# Fitting a helical minibinder to a methyltransferase family protein

This site on a methyltransferase family protein poses a mixed chemical problem: nonpolar side chains lie among acidic and basic ones. A binder has to cover greasy surface without burying charges that lack partners. Here a 74-residue helical minibinder is varied, and each mutant is compared with the best design so far. All structures and changes in binding are computational predictions, not experimental observations.

Target sequence: MTPERPGPDEPGDHYFTAEPASADERRTLSVELAGAPREVEVAPGVFSPGRIDAGTSVLLRQVEPPESAGTFLDLGCGWGPISLSLALAQPQAVVWGVDVNQRALDLLRRNAVRLGCDGVRAVTADEVPADVVFDEIWSNPPIRVGKAVLHELLRTWLPRLAPGGRAYLVVQKNLGADSLQSWIGRELPGLTAARLASSKGFRVLRVSREEPGG

Starting binder: SEADEDEERRLRRAPSMTLEEIVEEAREIVEERIERDGEEVSPEEIEERIRELVSMMLLIVGPRRREERARRRR

Predicted starting complex, target first:
Amino acid sequence: MTPERPGPDEPGDHYFTAEPASADERRTLSVELAGAPREVEVAPGVFSPGRIDAGTSVLLRQVEPPESAGTFLDLGCGWGPISLSLALAQPQAVVWGVDVNQRALDLLRRNAVRLGCDGVRAVTADEVPADVVFDEIWSNPPIRVGKAVLHELLRTWLPRLAPGGRAYLVVQKNLGADSLQSWIGRELPGLTAARLASSKGFRVLRVSREEPGG
Amino acid sequence: SEADEDEERRLRRAPSMTLEEIVEEAREIVEERIERDGEEVSPEEIEERIRELVSMMLLIVGPRRREERARRRR
Repeated sequence: MTPERPGPDEPGDHYFTAEPASADERRTLSVELAGAPREVEVAPGVFSPGRIDAGTSVLLRQVEPPESAGTFLDLGCGWGPISLSLALAQPQAVVWGVDVNQRALDLLRRNAVRLGCDGVRAVTADEVPADVVFDEIWSNPPIRVGKAVLHELLRTWLPRLAPGGRAYLVVQKNLGADSLQSWIGRELPGLTAARLASSKGFRVLRVSREEPGG
Repeated sequence: SEADEDEERRLRRAPSMTLEEIVEEAREIVEERIERDGEEVSPEEIEERIRELVSMMLLIVGPRRREERARRRR
């Protein structure tokens, strides 16, 4: 059965009215997360539904997992490879998996149950309480969103780092990674950015928030 | 650039927009970028770029709307 065509006066809502995937659409995939093979569910209609995408793979390989429990953010979580990796590394952490696509959030919730990750919170951005701060923020933002959108995304979320907190961002090298690094340090008060790694055309940036009383 | 600064200004207004307005704004931004760059882009790719842009705009506006509502209740 093909989906019904939207009416002529409803031009925009279809991008974000996707229902959770049905059982016929879901399939299992074996992926390495947190040092071991894990079985997860994926489905069409989410980002990278057949594998851990290359940018996320670079991010997960190049950054040490968190050394202690805390409050973590996976910004743009998809079906959950970053969220699940963080939760498996630190089972006592609270991990906020944030996305806009309800199909992706449902997959993350299912995968969290499957893997025993009780600390995962799969939510939309406006469901994160305003007073939550993050010890770590991890993100692989889409490559084609443009500089303006990326700057506004970071202005929105990086100030939510706790004092002494860190963010890890993966971006394509040829899409302005050096400019982004400089922009963060120049424009976002109390934050510094450094190159942590470059691999396979991607750059991993580490953003650090200063501690008070320094 | 001037185009980047214009897009930033437009994005800062997004918390006051409905979803329909955000989609419309994203379409305009994507189409302006394609025209400016002289790029040949399939209709399917255009819609994918709009979807990605709307997704990021919603990640930006959600916290800002929550913050605005909290401020007004004080």

Replacements always refer to the binder, and their contact partners belong to the target.

## Helix 3 and the face of helix 1

Q: In helix 3, S55 grazes target F16 and V100, while L59 rests against L75, D99, V100 and L153 and makes a backbone hydrogen bond to W157. What do S55N and L59A do?

A: The mutant ranks far worse and is dropped. It has no reliable pose, so its contacts are unknown. Shortening leucine probably empties a largely nonpolar pocket, though the bulkier asparagine may share the blame.

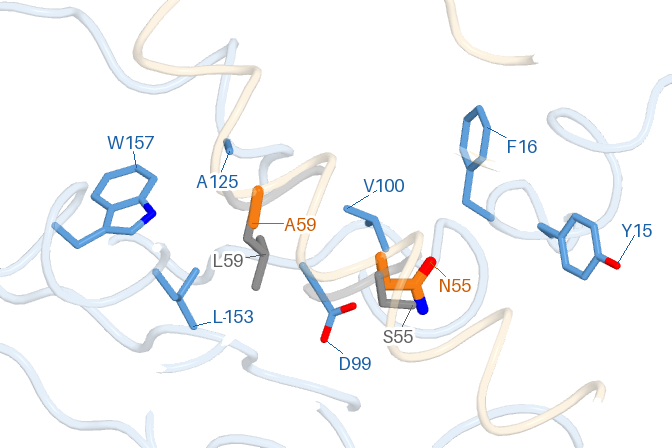
S55N and L59A near target F16, V100, L153 and W157, with old side chains gray, new ones orange and target residues blue. In every panel, a dashed line is a polar contact in that particular model; the description keeps to bonds found in a majority of the models.

Q: Also in helix 3, I60 lies against target E152 and L153, and R64 forms a salt bridge with E152 and a hydrogen bond to T156. How does I60L with R64T fare?

A: Predicted binding is essentially unchanged, and neither replacement is kept. Leucine retains isoleucine's partners, while threonine makes no lasting contact. The arginine's polar bonds seem dispensable here.

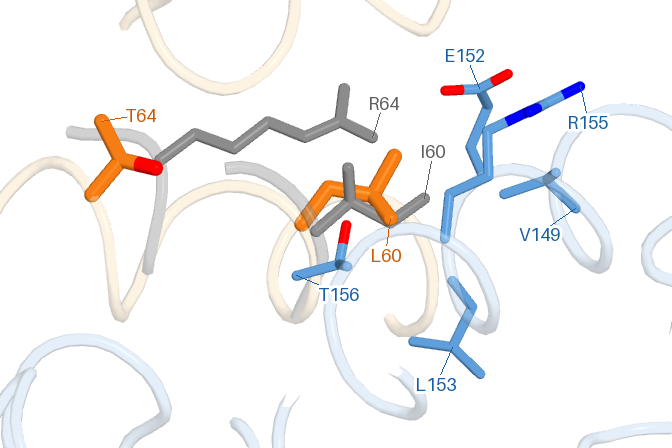
I60L and R64T near target E152, L153 and T156.

Q: Binder S16, in helix 1, has no persistent contact with the target. What follows from S16G?

A: The mutant ranks about the same and is set aside. Glycine makes no contact either, as suits a position away from the interface.

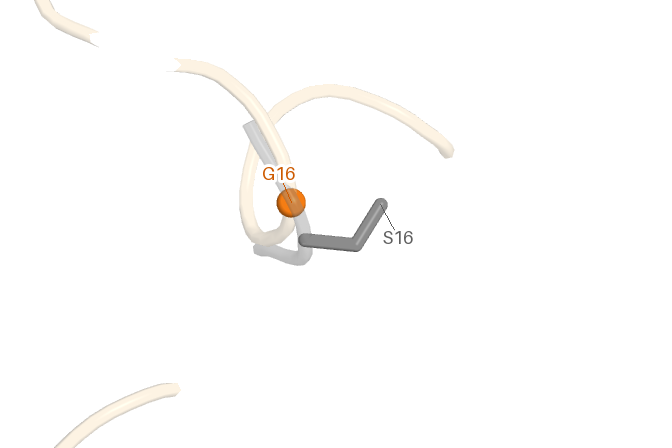
S16G, with no target residue close enough to draw.

Q: In helix 1, D4 forms a salt bridge with target K147, and E7 brushes A148. What happens with D4N and E7Y?

A: Predicted binding is reduced, so both are discarded. Asparagine only skims K147 and A148, while tyrosine settles on A148. The salt bridge is gone, but the contacts do not establish which replacement is responsible.

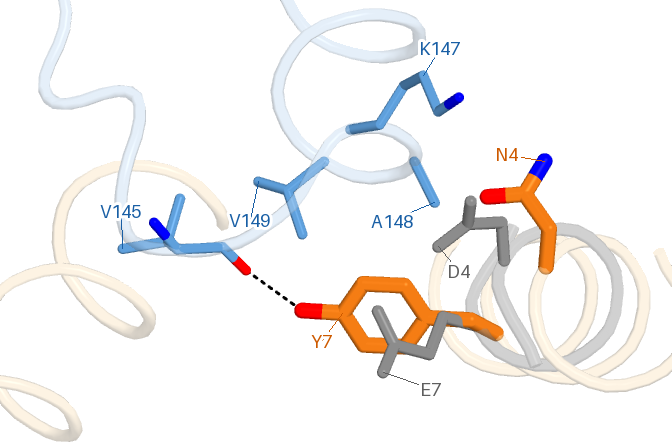
D4N and E7Y near target K147 and A148.

Q: E47, in helix 3, has no steady partner on the target. Does E47M matter?

A: The ranking hardly moves, and the starting design stays. Methionine reaches target P11, but helix 1 loses contacts with K147, A148 and E152, perhaps offsetting any gain.

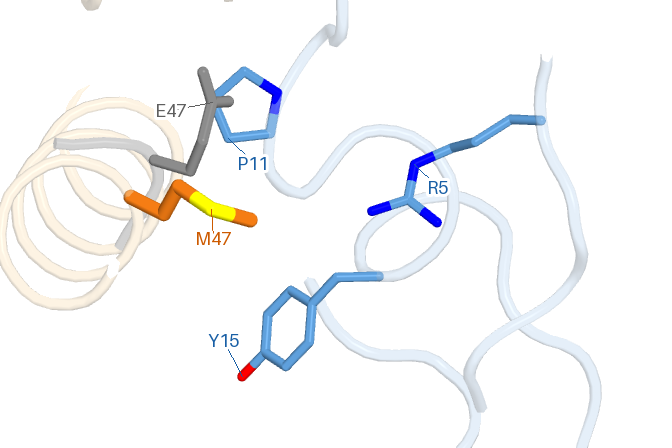
E47M near target R5, P11 and Y15.

## Helix 2 and the surface around target V149

Q: Binder I29, in helix 2, makes no regular contact with the target. What is the effect of I29M?

A: This mutant ranks better and becomes the best design so far. Methionine just reaches target V149. So light a touch explains little, and the flexible side chain may also pack better within the binder.

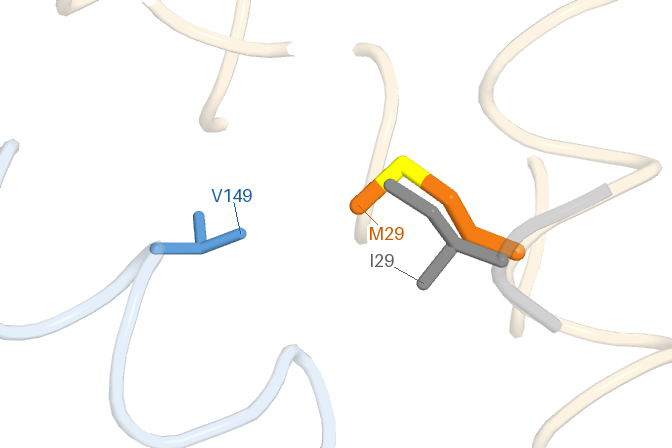
I29M near target V149.

Q: V23 in helix 2 has no lasting target contact, while M56 in helix 3 covers target P142, V145 and V149. What do V23I and M56V bring?

A: Predicted binding is improved, and both are carried forward. I23 meets target D13, and V56 adds L153 to methionine's partners. A compact side chain may let helix 3 sit more snugly, although either replacement could supply the gain.

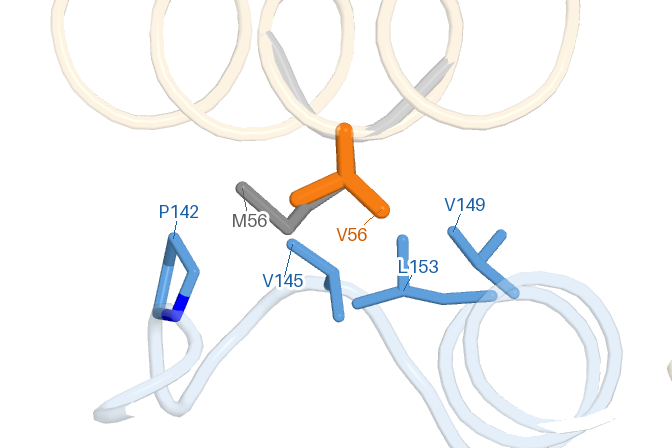
M56V among target P142, V145, V149 and L153.

Q: M29 lightly touches target V149, and E47 now lies against target P11. How do M29N and E47I compare?

A: The pair ranks worse and is not retained. Isoleucine stays on P11, but asparagine loses V149. Since methionine helped on its own, exchanging it for a short polar side chain is the likelier cause.

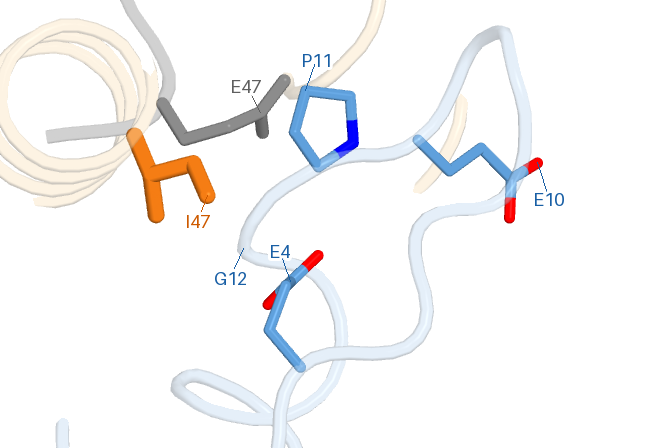
E47I near target E10, P11 and G12.

## The rim and the charged groups

Q: L11 in helix 1 contacts target V149 and E152. R66 in helix 3 touches P129 and hydrogen bonds to the backbone of D126 and V128. What comes of L11V and R66Y?

A: Predicted binding stays about level, and neither is adopted. Valine keeps only E152. Tyrosine lies on D126, P129 and A130, while binder R69 picks up polar bonds to D126, possibly compensating for those lost.

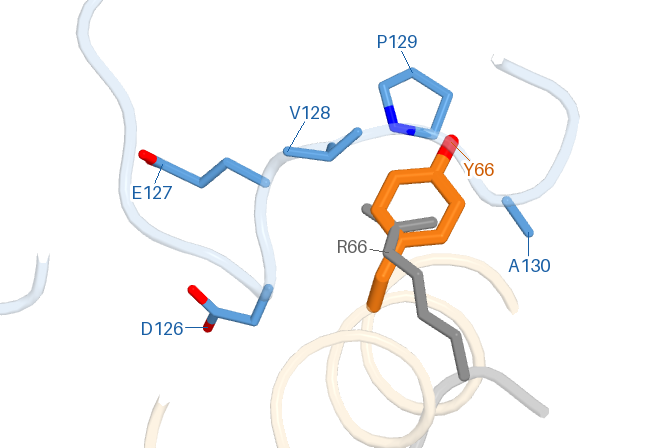
R66Y near target D126, V128, P129 and A130, with the old binder laid onto the new pose.

Q: E7 grazes target A148 and V149, and E48 in helix 3 pairs with target R144. What do E7I and E48A change?

A: The ranking is much the same, so both are left behind. Isoleucine rests on A148, and alanine scarcely reaches R144. The lost salt bridge may be worth little, or the new packing may balance it.

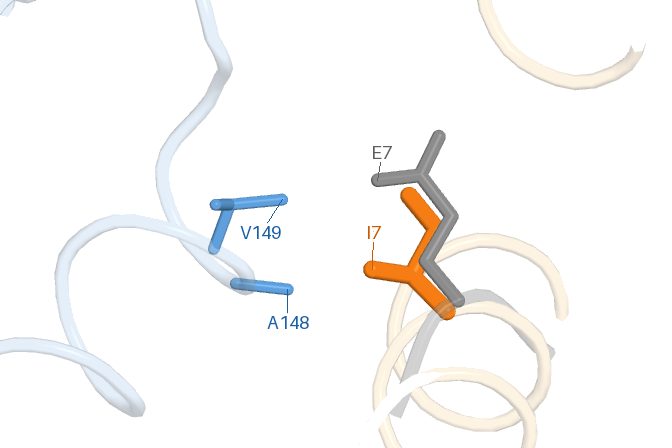
E7I near target A148 and V149.

Q: E45, in helix 3, also forms a salt bridge with target R144. How does the charge reversal E45K fare?

A: Predicted binding is about unchanged, and the mutant is not kept. Lysine makes no steady contact, and binder E52 also loses its bridge to R144. These ion pairs probably contribute little because water competes for them.

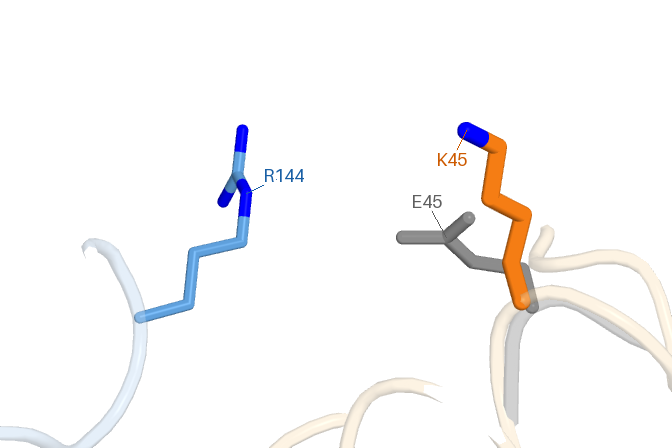
E45K near target R144.

Q: In helix 3, E52 lies on target P142 and pairs with R144, while I60 contacts E152 and L153. What results from E52R and I60F?

A: The mutant ranks far worse and is discarded. Arginine only brushes V145, phenylalanine keeps isoleucine's partners, and binder L59 loses target L75. Repulsion from R144 or crowding by the ring could be responsible, and this pair cannot separate them.

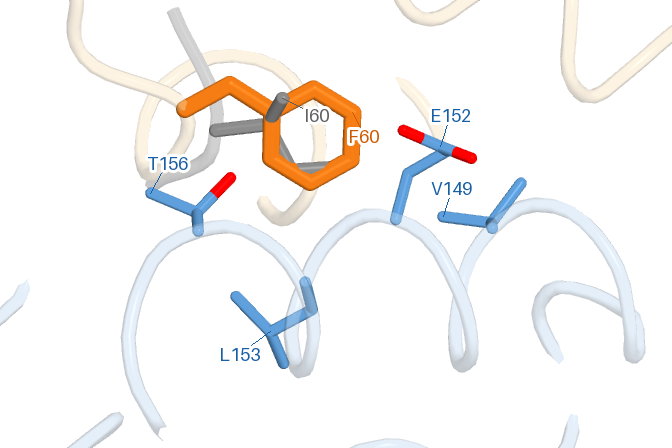
I60F near target V149, E152, L153 and T156.

Q: E45D shortens the acid paired with target R144. What does that do?

A: It ranks about level and is passed over. Aspartate preserves the salt bridge. With lysine also tolerated, this position seems indifferent to the charge it carries.

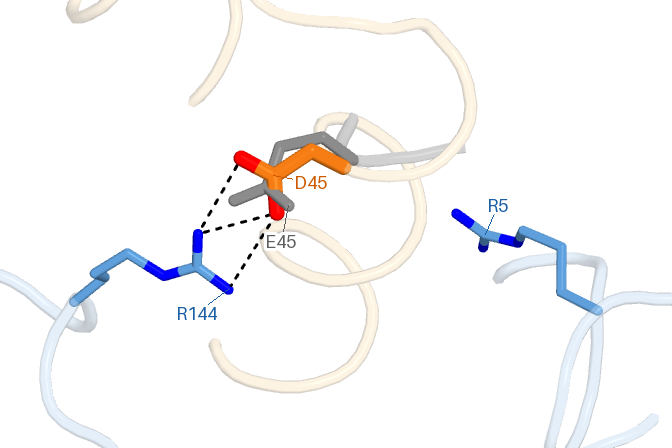
E45D near target R5 and R144.

## The flanks of helix 3 and the helix 1 edge

Q: E47 touches target P11, and L53 in helix 3 sits on target V149. How does E47F with L53Y perform?

A: Predicted binding is reduced, and both are dropped. Phenylalanine remains on P11. Tyrosine spans V145 and V149, while binder V56 loses V145, suggesting that the larger ring disturbs its neighbor's fit.

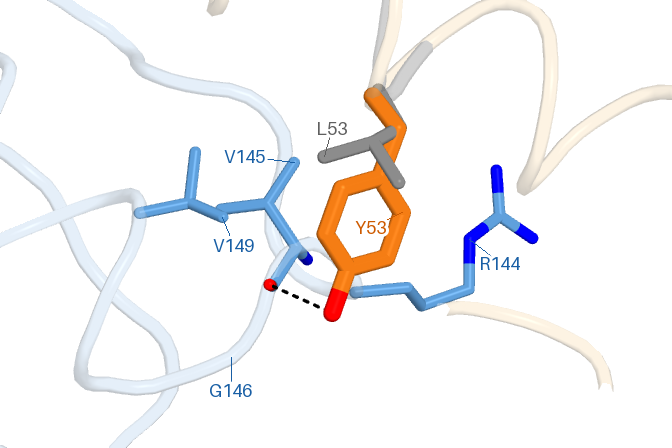
L53Y near target R144, V145 and V149.

Q: D4 pairs with target K147, and E47 contacts P11. What happens when E47F accompanies D4F?

A: This mutant ranks about the same and is not adopted. F4 lies across K147, A148 and H151, while F47 skims target G12. The result points toward L53Y as the previous mutant's problem, unless D4F masks a cost. It also weakens the lost salt bridge as an explanation for D4N with E7Y.

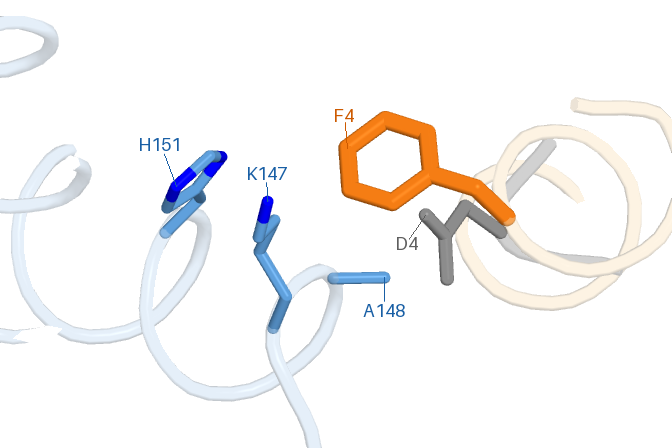
D4F near target K147, A148 and H151.

Q: E7 only glances off target A148 and V149. What about E7N?

A: Predicted binding barely shifts, and glutamate stays. Asparagine still grazes A148, so this marginal position appears not to need a charge.

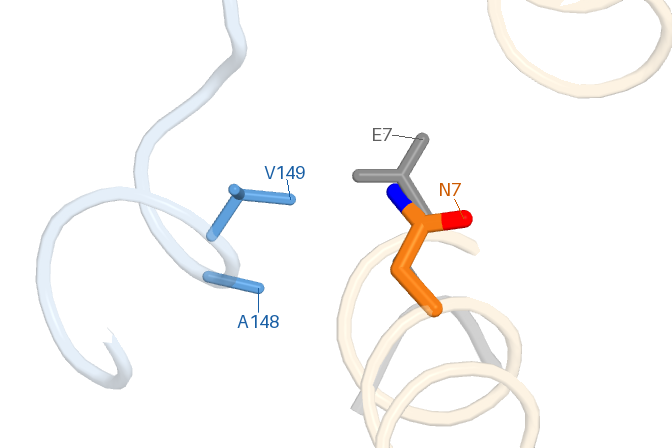
E7N near target A148 and V149.

Q: E8 in helix 1 sits close to the like charge of target E152, and P63 in helix 3 contacts A125, T156 and W157. What do E8R and P63A do?

A: The mutant ranks better, and both join the best design so far. R8 rests on A148, and A63 keeps only W157. Arginine removes a likely repulsion, and alanine suits a helix better than proline, so either could help. The gain comes despite binder D4 and E52 losing their salt bridges.

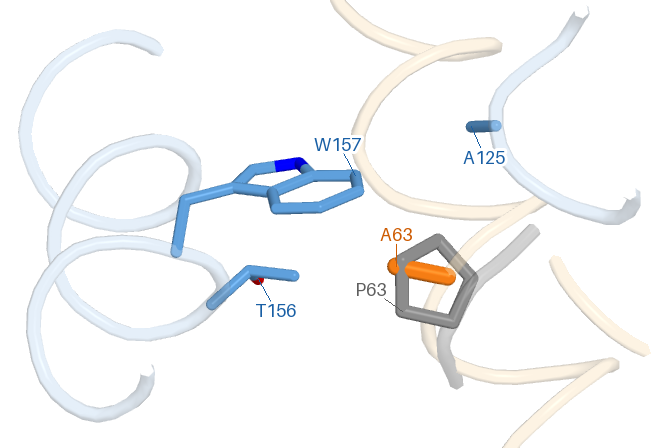
P63A near target A125, T156 and W157.

Q: L11 contacts target V149 and E152, and R51 in helix 3 lies along target Y15 and F16. What is the effect of L11F and R51V?

A: Predicted binding is reduced, so neither is kept. Both new side chains keep the old partners, leaving the drop unexplained by contacts. Phenylalanine may fit awkwardly, or valine may cover the aromatic rings less fully.

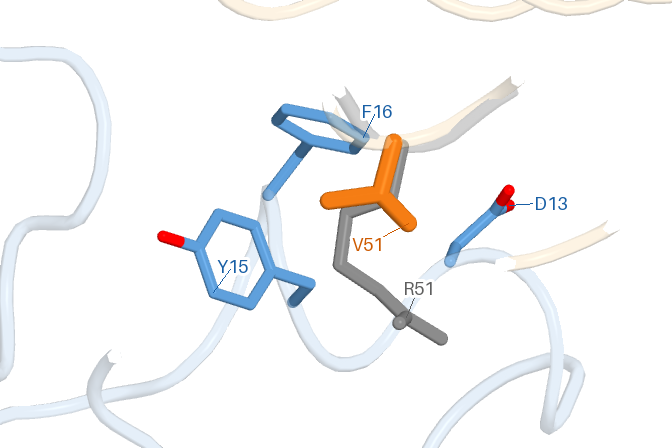
R51V near target D13, Y15 and F16.

## What this target wants

The best design overall carries E8R, V23I, I29M, M56V and P63A. It ranks far better than the start, and its interface is predicted with confidence.

Final binder: SEADEDERRRLRRAPSMTLEEIIEEAREMVEERIERDGEEVSPEEIEERIRELVSVMLLIVGARRREERARRRR

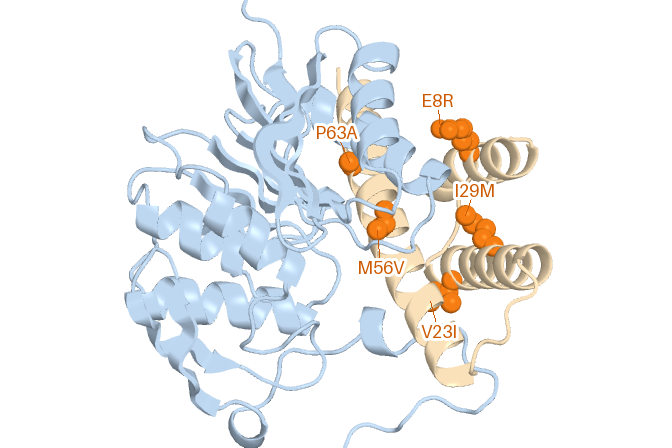
The final complex, with the target pale blue, the binder pale orange and side chains that differ from the start as orange spheres.

The predictions favor an aliphatic face on helix 3. Binder L59 fills the pocket around target L75, V98, V100 and L153, flanked by V54 and L58 on F16. L53 and a compact V56 meet target V149, and isoleucine or leucine at binder position 60 covers L153. Around this core they favor methionine at 29 and, as a pair, arginine at 8 with alanine at 63. The salt bridges tested at the rim seem largely optional.

The predictions argue against shrinking L59, placing rings at 53 or 60, putting a positive charge at 52 or making 29 polar. They also disfavor D4N with E7Y and L11F with R51V. Each warning comes from a double mutant, so blame on any single position remains an inference.